Nanobody design against a thioredoxin family protein

The starting design is a nanobody (VHH) that has no reliably modelled position on its target, a thioredoxin family protein from Bacillaceae.

Starting design: QVQLQESGGGLVQAGGSLRLSCAASGGTISDYNFGWFRQAPGKEREFVAASIAAIDYTYYADSVRGRFTISRDNAKNTVYLEMNSLKPEDTAVYYCAALSASNPFSFRPSAFDFWGQGTQVTVSS

Target: MKQQLSYLILTSFLLTSGCWATEAVTNYPFENEEEQIITVLFSNNHTIQNESSFYDALLEFQQLYPDYDLPLTIVYEDERDIIQYFEITEFPTLLVIDGQTVELRIEGHHGKEDILNKLNSIVPQQM

Computed backbone of the complex, before any changes:
Amino acid sequence: MKQQLSYLILTSFLLTSGCWATEAVTNYPFENEEEQIITVLFSNNHTIQNESSFYDALLEFQQLYPDYDLPLTIVYEDERDIIQYFEITEFPTLLVIDGQTVELRIEGHHGKEDILNKLNSIVPQQM
Amino acid sequence: QVQLQESGGGLVQAGGSLRLSCAASGGTISDYNFGWFRQAPGKEREFVAASIAAIDYTYYADSVRGRFTISRDNAKNTVYLEMNSLKPEDTAVYYCAALSASNPFSFRPSAFDFWGQGTQVTVSS
């Protein structure tokens, strides 16, 4: 009885793979439009040393590309469903999302120039 | 809709200091992200400083970092720009701008929905 119940629970979990994560995986958590690019910073502390390089890089990127907007949304560590949806394992993490597709993922602490170089990689090339 | 009124501008000698005020009405400043922008004659409006409500954090253009400080006083419903070590190139009309904190933040003027009328800052050599 107890062993049979354990098998049913395990089998049900395996047969409905992603059931425990269905709402976290299948429900895109933001309300941006399909053609809109957004930037999301996942944060678990408020110290300038951990996150300032990301803000500095985004500011410099805007100055370099004044017609290319990357609006920033900040998600804190207590937003567990959003963190699970994007499989965030490090803080800080920066995502650039085009529509609902992650185009750029920068995980962990980085310097401003490294972040800026990665942001530059998503800019359409001039012909 | 929030309305913004700048004050505190004026004439100051190079190396001097000024504090600009942005008094808000029709809304509570804790619900908004704020930016200070400036525009010199014949130039585009440029970013100076920002205060992000959600993280209570501030960002500065490279040209003013270390000299300018943005801050909030919730009791007075007012945002400040404290400007120290002023230079002649800081001469401009300074604008306070607000964006609902529920909206994604951007450093661009076009991202901000609410603007003050501006206050003139003139730095003599």

All structures and binding effects here are computed predictions, not measurements. Each variant is compared with the parent, the best design so far, which changes only when a variant improves on it. Residues belong to the binder unless called the target's, and are numbered sequentially along each chain, not by an antibody scheme.

1. Against the target, the p.Phe105Met + p.Phe107Gln form is predicted to perform worse than the parent. Both replacements remove aromatic rings from CDR3. Neither design docks reliably, so contacts cannot explain the decline.

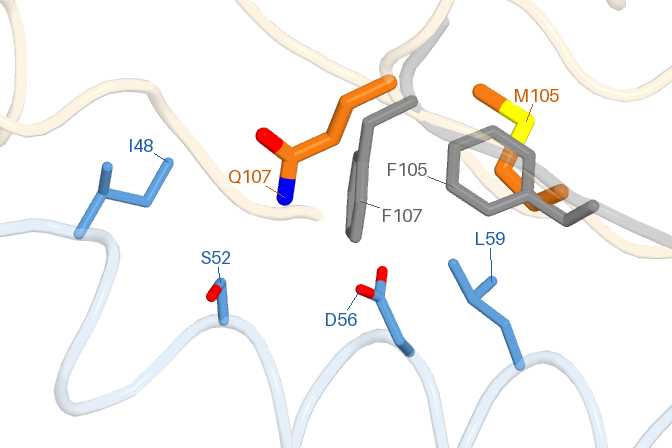
The p.Phe105Met + p.Phe107Gln sites, old binder overlaid on the new pose, with old side chains gray, new ones orange, and target Ile48, Ser52, Asp56 and Leu59 blue. These views use one predicted model apiece and draw its polar contacts as dashes; the text counts only contacts that most of the models share.

2. Per the model, p.Tyr59Thr probably leaves recognition of the target about the same. A large CDR2 aromatic becomes small and polar, but the binder still lacks a settled position, so this says little about the site.

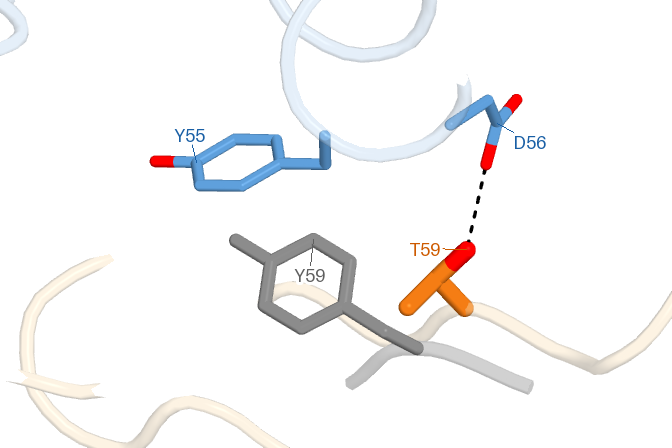
The p.Tyr59Thr site with target Tyr55 and Asp56.

3. The pair p.Ile55Lys + p.Phe105Tyr is expected to leave the design a roughly equal binder. The variant does take a defined position: Lys55 in CDR2 lies against target Tyr76 and forms a salt bridge with target Asp78, while Tyr105 hydrogen-bonds backbone to backbone with target Leu72. Plausible contacts alone do not ensure a gain, and neither replacement is kept.

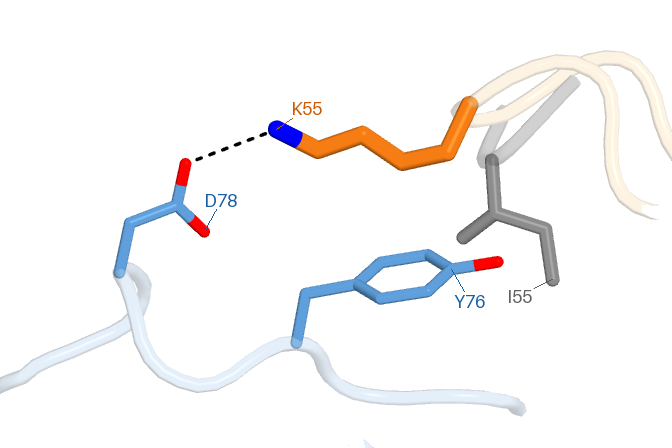
The p.Ile55Lys site with target Tyr76 and Asp78, old binder overlaid on the new pose.

4. The p.Asn103Glu form is computed to perform far better against the target than the parent, and takes its place. The binder now docks in a defined way, yet Glu103 in CDR3 makes no lasting target contact. The effect may be indirect, perhaps through loop shape.

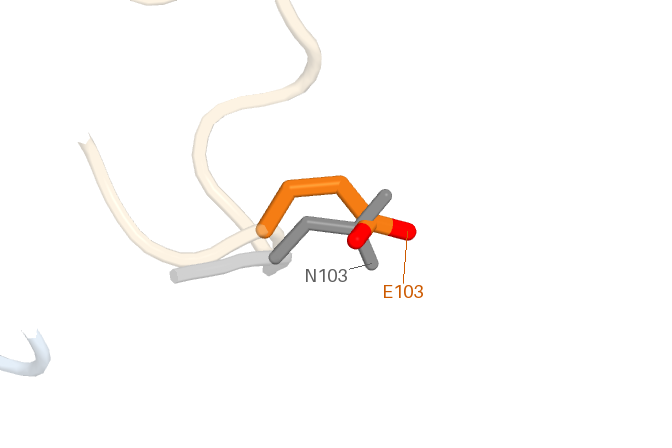
The p.Asn103Glu site, with no target residue near enough to draw.

5. Per the model, p.Ala53Val + p.Ala54Arg probably enhances recognition, and both replacements pass into the parent. Neither CDR2 alanine engages the target steadily, nor does Val53. Arg54 rests on target Tyr76 and forms salt bridges with target Asp78 and Glu79. A long cationic side chain suits this acidic loop, although its share of the gain is not isolated.

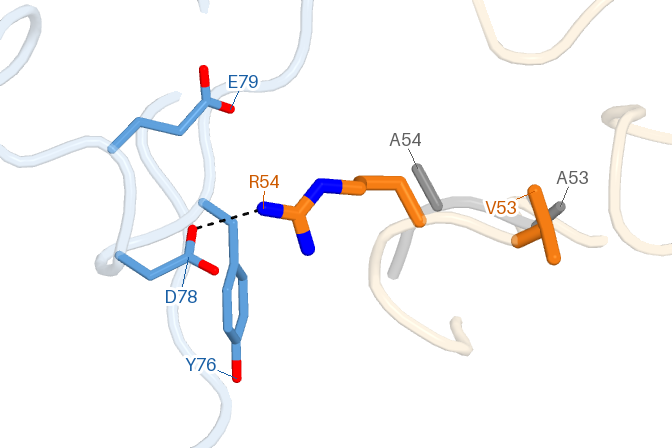
The p.Ala53Val + p.Ala54Arg sites with target Tyr76, Asp78 and Glu79.

6. The pair p.Arg54Phe + p.Phe107Thr leaves a much weaker predicted binder. Phe54 forfeits the salt bridges and only grazes target Tyr76. Phe107 covers the target helix at Tyr55, Leu58 and Leu59, whereas Thr107 offers only hydrogen bonds to target Gln62 and Gln63, and the binder shifts. Lost charge pairing and lost hydrophobic burial may both contribute.

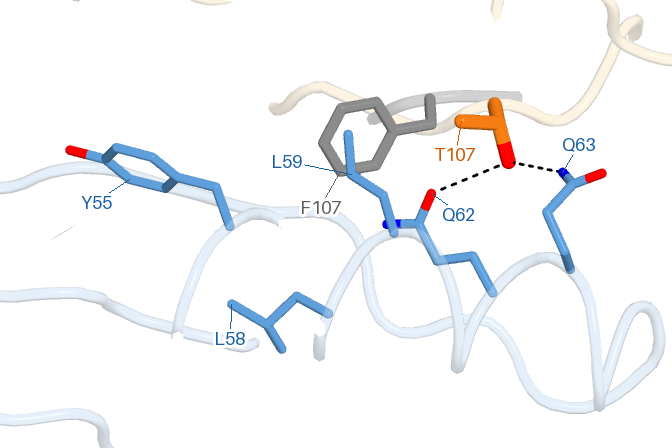
The p.Phe107Thr site with target Tyr55, Leu58, Leu59, Gln62 and Gln63.

7. Against the target, the p.Phe107Trp + p.Arg108Trp form is predicted to perform far worse than the parent. Trp107 reaches target Leu72 but leaves target Leu58. Trp108 finds new packing, yet gives up arginine's salt bridge to target Asp69 and its hydrogen bonds to the target backbone at Pro66 and Tyr68. Added bulk seems a poor substitute for that polar fit.

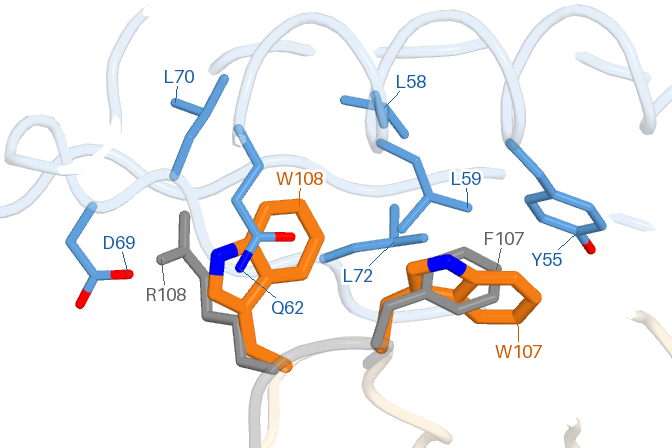
The p.Phe107Trp + p.Arg108Trp sites with target Leu58, Asp69 and Leu72, old binder overlaid on the new pose.

8. Per the model, p.Ile52Met + p.Phe105Leu probably impairs recognition severely. Ile52 in CDR2 touches target Tyr55 and Ile74; Met52 retains only the tyrosine. Leu105 preserves the backbone bond to target Leu72, but Phe107 loses target Leu58. Hydrophobicity alone appears insufficient without the matching shape.

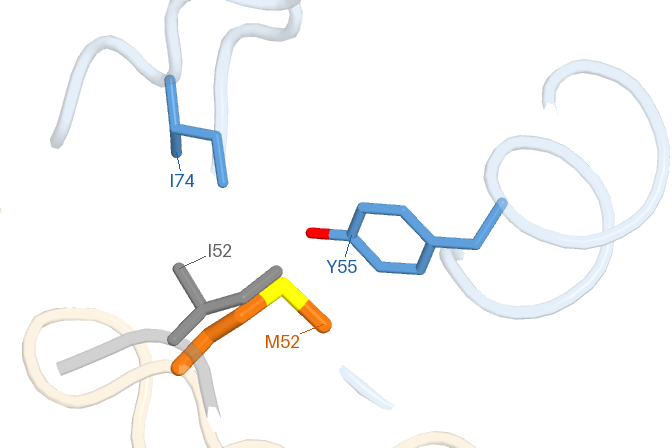
The p.Ile52Met site with target Tyr55 and Ile74.

9. The pair p.Tyr59Arg + p.Phe107Met is expected to leave the design a weaker binder. Tyr59 lies against target Tyr55 and hydrogen-bonds to the side chain and backbone of target Asp56. Of these, Arg59 keeps only the backbone bond, reaching instead to target Leu59, Glu60 and Gln63. Met107 loses target Tyr55 and Leu58, and the binder shifts, possibly because both rings help seat it.

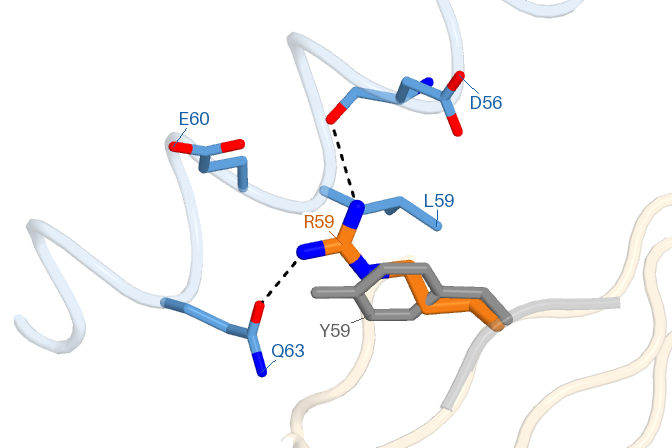
The p.Tyr59Arg site with target Asp56, Leu59, Glu60 and Gln63, old binder overlaid on the new pose.

10. The p.Ile52Arg form is computed to perform far worse than the parent. The binder no longer docks reliably. Since Ile52 sits against target Tyr55 and Ile74, a long charged side chain probably fits this largely nonpolar spot badly.

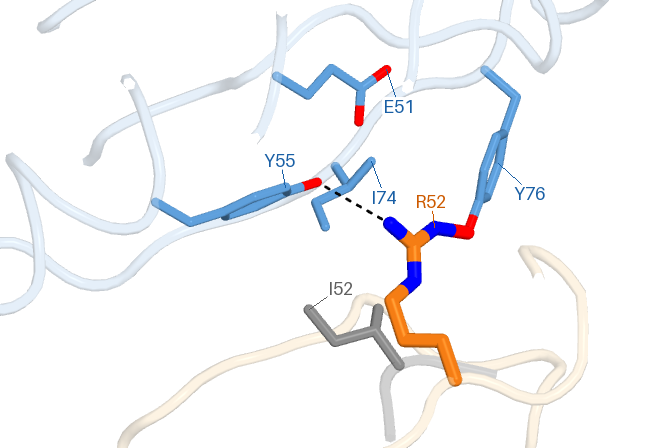
The p.Ile52Arg site with target Glu51, Tyr55, Ile74 and Tyr76.

11. Per the model, p.Tyr57Phe probably leaves recognition intact. Either ring at this CDR2 position meets target Ile48 and Tyr55, suggesting that the hydroxyl is dispensable. Arg54 loses its packing against target Tyr76 without evident cost. The parent keeps Tyr57.

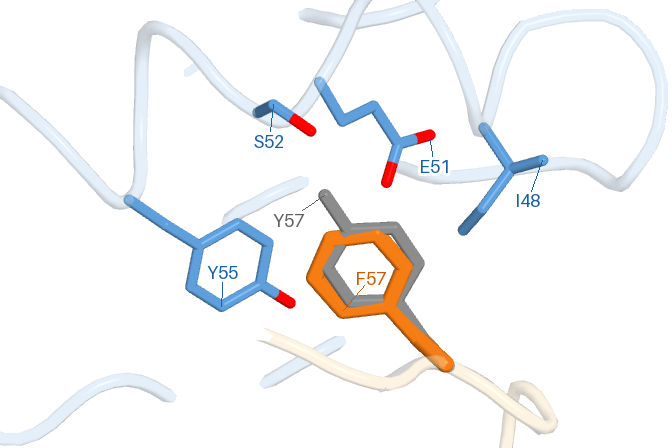
The p.Tyr57Phe site with target Ile48 and Tyr55.

12. The pair p.Phe105Leu + p.Ser106Asp leaves a weaker predicted binder. Leu105 keeps its backbone bond and adds packing against target Tyr55 and Leu72. Ser106 only brushes target Gln62 and Asp69, whereas Asp106 meets target Pro71 and puts a negative charge near target Asp69. Repulsion may help explain why the binder shifts and Arg54 loses its bridge to target Asp78.

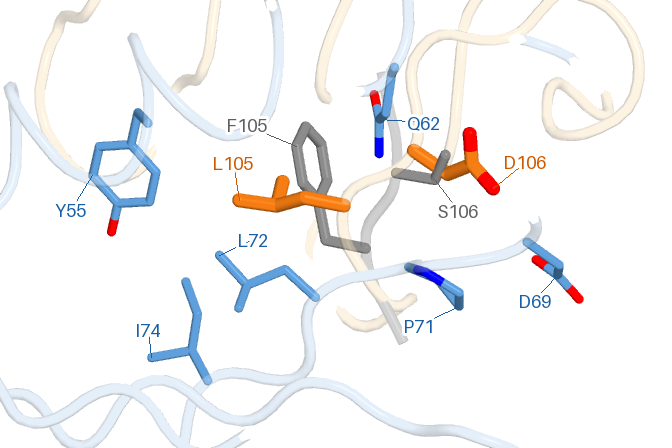
The p.Phe105Leu + p.Ser106Asp sites with target Tyr55, Asp69, Pro71 and Leu72.

13. Against the target, the p.Ile52Val + p.Tyr59Ile form is predicted to perform worse than the parent. The shorter Val52 scarcely reaches target Ile74. Ile59 still meets target Tyr55 but loses the hydrogen bonds to target Asp56. Either loss could account for the decline.

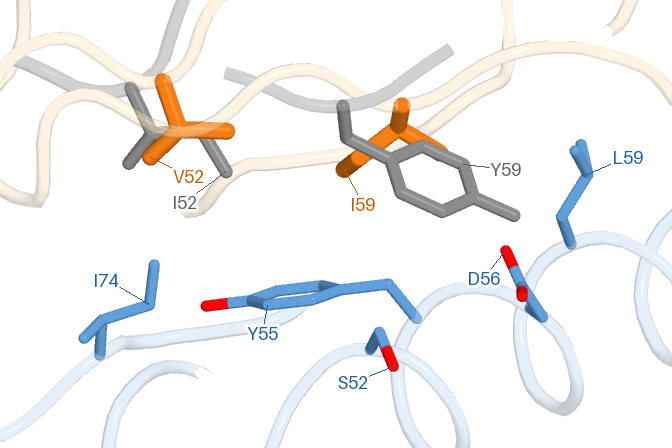
The p.Ile52Val + p.Tyr59Ile sites with target Tyr55, Asp56 and Ile74.

14. Per the model, p.Phe34Met + p.Phe112Trp probably enhances recognition, and this variant becomes the parent. Neither position 34 in CDR1 nor 112 in CDR3 holds a target contact, before or after. Arg108 gains packing against target Tyr68 and loses its salt bridge to target Asp69. These contacts do not explain the gain; altered packing within the binder is one possibility.

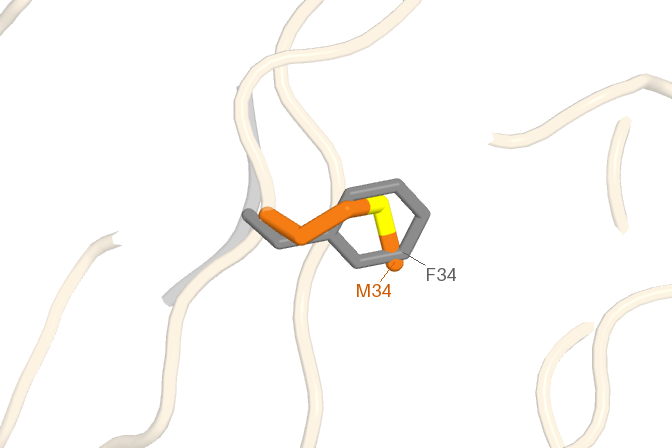
The p.Phe34Met site, with no target residue near enough to draw.

15. The replacement p.Phe105Tyr is expected to leave the design a much weaker binder. The backbone bond to target Leu72 survives, but the packing that Phe105 makes against it in this parent disappears, and Arg108 rearranges. The hydroxyl may be unwelcome beside this nonpolar target strand. In variant 3, the unsettled parent or the accompanying replacement may have masked that cost.

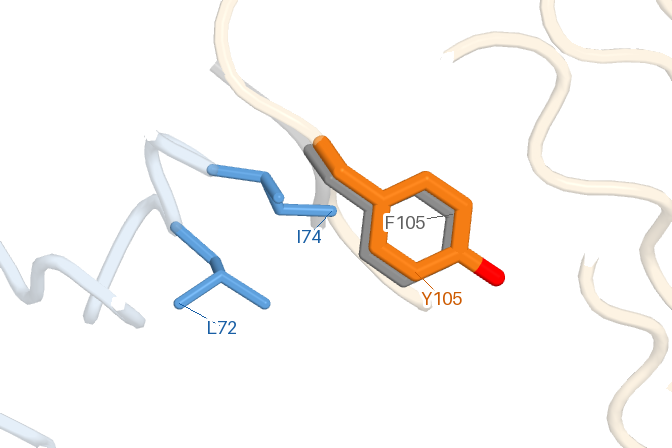
The p.Phe105Tyr site with target Leu72 and Ile74.

16. The p.Phe105Asn form is computed to perform far worse than the parent. No dependable docking remains. Asparagine has the same backbone groups for bonding to target Leu72, so the loss suggests that the nonpolar side chain helps hold the loop in place.

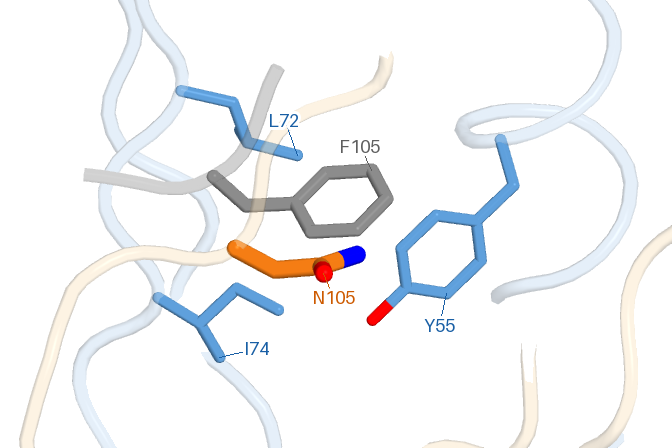
The p.Phe105Asn site with target Tyr55, Leu72 and Ile74.

17. Per the model, p.Tyr57Leu + p.Phe107Leu probably impairs recognition severely. In the parent both rings meet target Tyr55, with Tyr57 also on target Ile48 and Phe107 on target Leu58 and Leu59. The variant has no settled position, suggesting that leucine cannot replace a broad, flat ring at one or both sites.

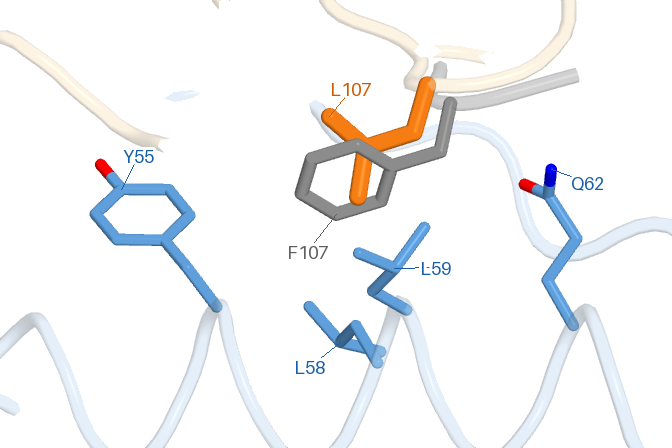
The p.Phe107Leu site with target Tyr55, Leu58, Leu59 and Gln62.

18. The pair p.Tyr59Asn + p.Ser106Tyr leaves a much weaker predicted binder. Asn59 still hydrogen-bonds to the side chain of target Asp56, but loses the bond to its backbone and the packing against it and target Tyr55. Tyr106 lies against target Asp69 and Pro71, where serine hardly touched. Lost ring packing at 59, added bulk at 106, or both may be responsible.

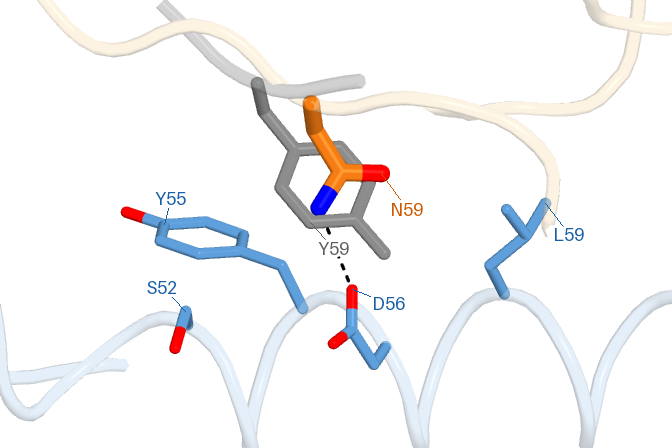
The p.Tyr59Asn site with target Ser52, Tyr55, Asp56 and Leu59.

The best design overall is variant 14, carrying p.Phe34Met + p.Ala53Val + p.Ala54Arg + p.Asn103Glu + p.Phe112Trp. It is predicted to perform far better than the start, with a confidently modelled interface.

Final design: QVQLQESGGGLVQAGGSLRLSCAASGGTISDYNMGWFRQAPGKEREFVAASIVRIDYTYYADSVRGRFTISRDNAKNTVYLEMNSLKPEDTAVYYCAALSASEPFSFRPSAWDFWGQGTQVTVSS

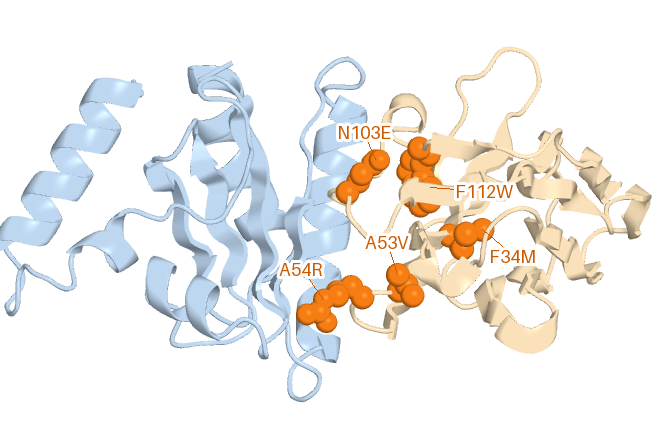
The whole final complex, target pale blue and binder pale orange, with side chains that differ from the start as orange spheres.

The predictions favor a binder that covers the target's nonpolar surface around Tyr55, Leu59 and Ile74 with closely fitting side chains. That means isoleucine at 52, an aromatic ring at 57, phenylalanine at 107, and tyrosine at 59, which also hydrogen-bonds to target Asp56. Phenylalanine at 105 meets target Leu72 through both packing and a backbone bond. Ile55, Pro104 and framework Phe47 extend the packing.

Around this core, the favored design sets arginines against acidic patches: Arg54 at target Asp78 and Glu79, framework Arg65 at target Asp56, and Arg108 along the target loop from Pro66 to Asp69. The predictions also favor Glu103, and Met34 with Trp112, although none contacts the target steadily. They disfavor arginine at 52 and polar side chains at 105. On the less certain evidence of paired replacements, they also disfavor an acidic or bulky residue at 106, aromatics in place of Arg54 or Arg108, and replacing Tyr59 or Phe107.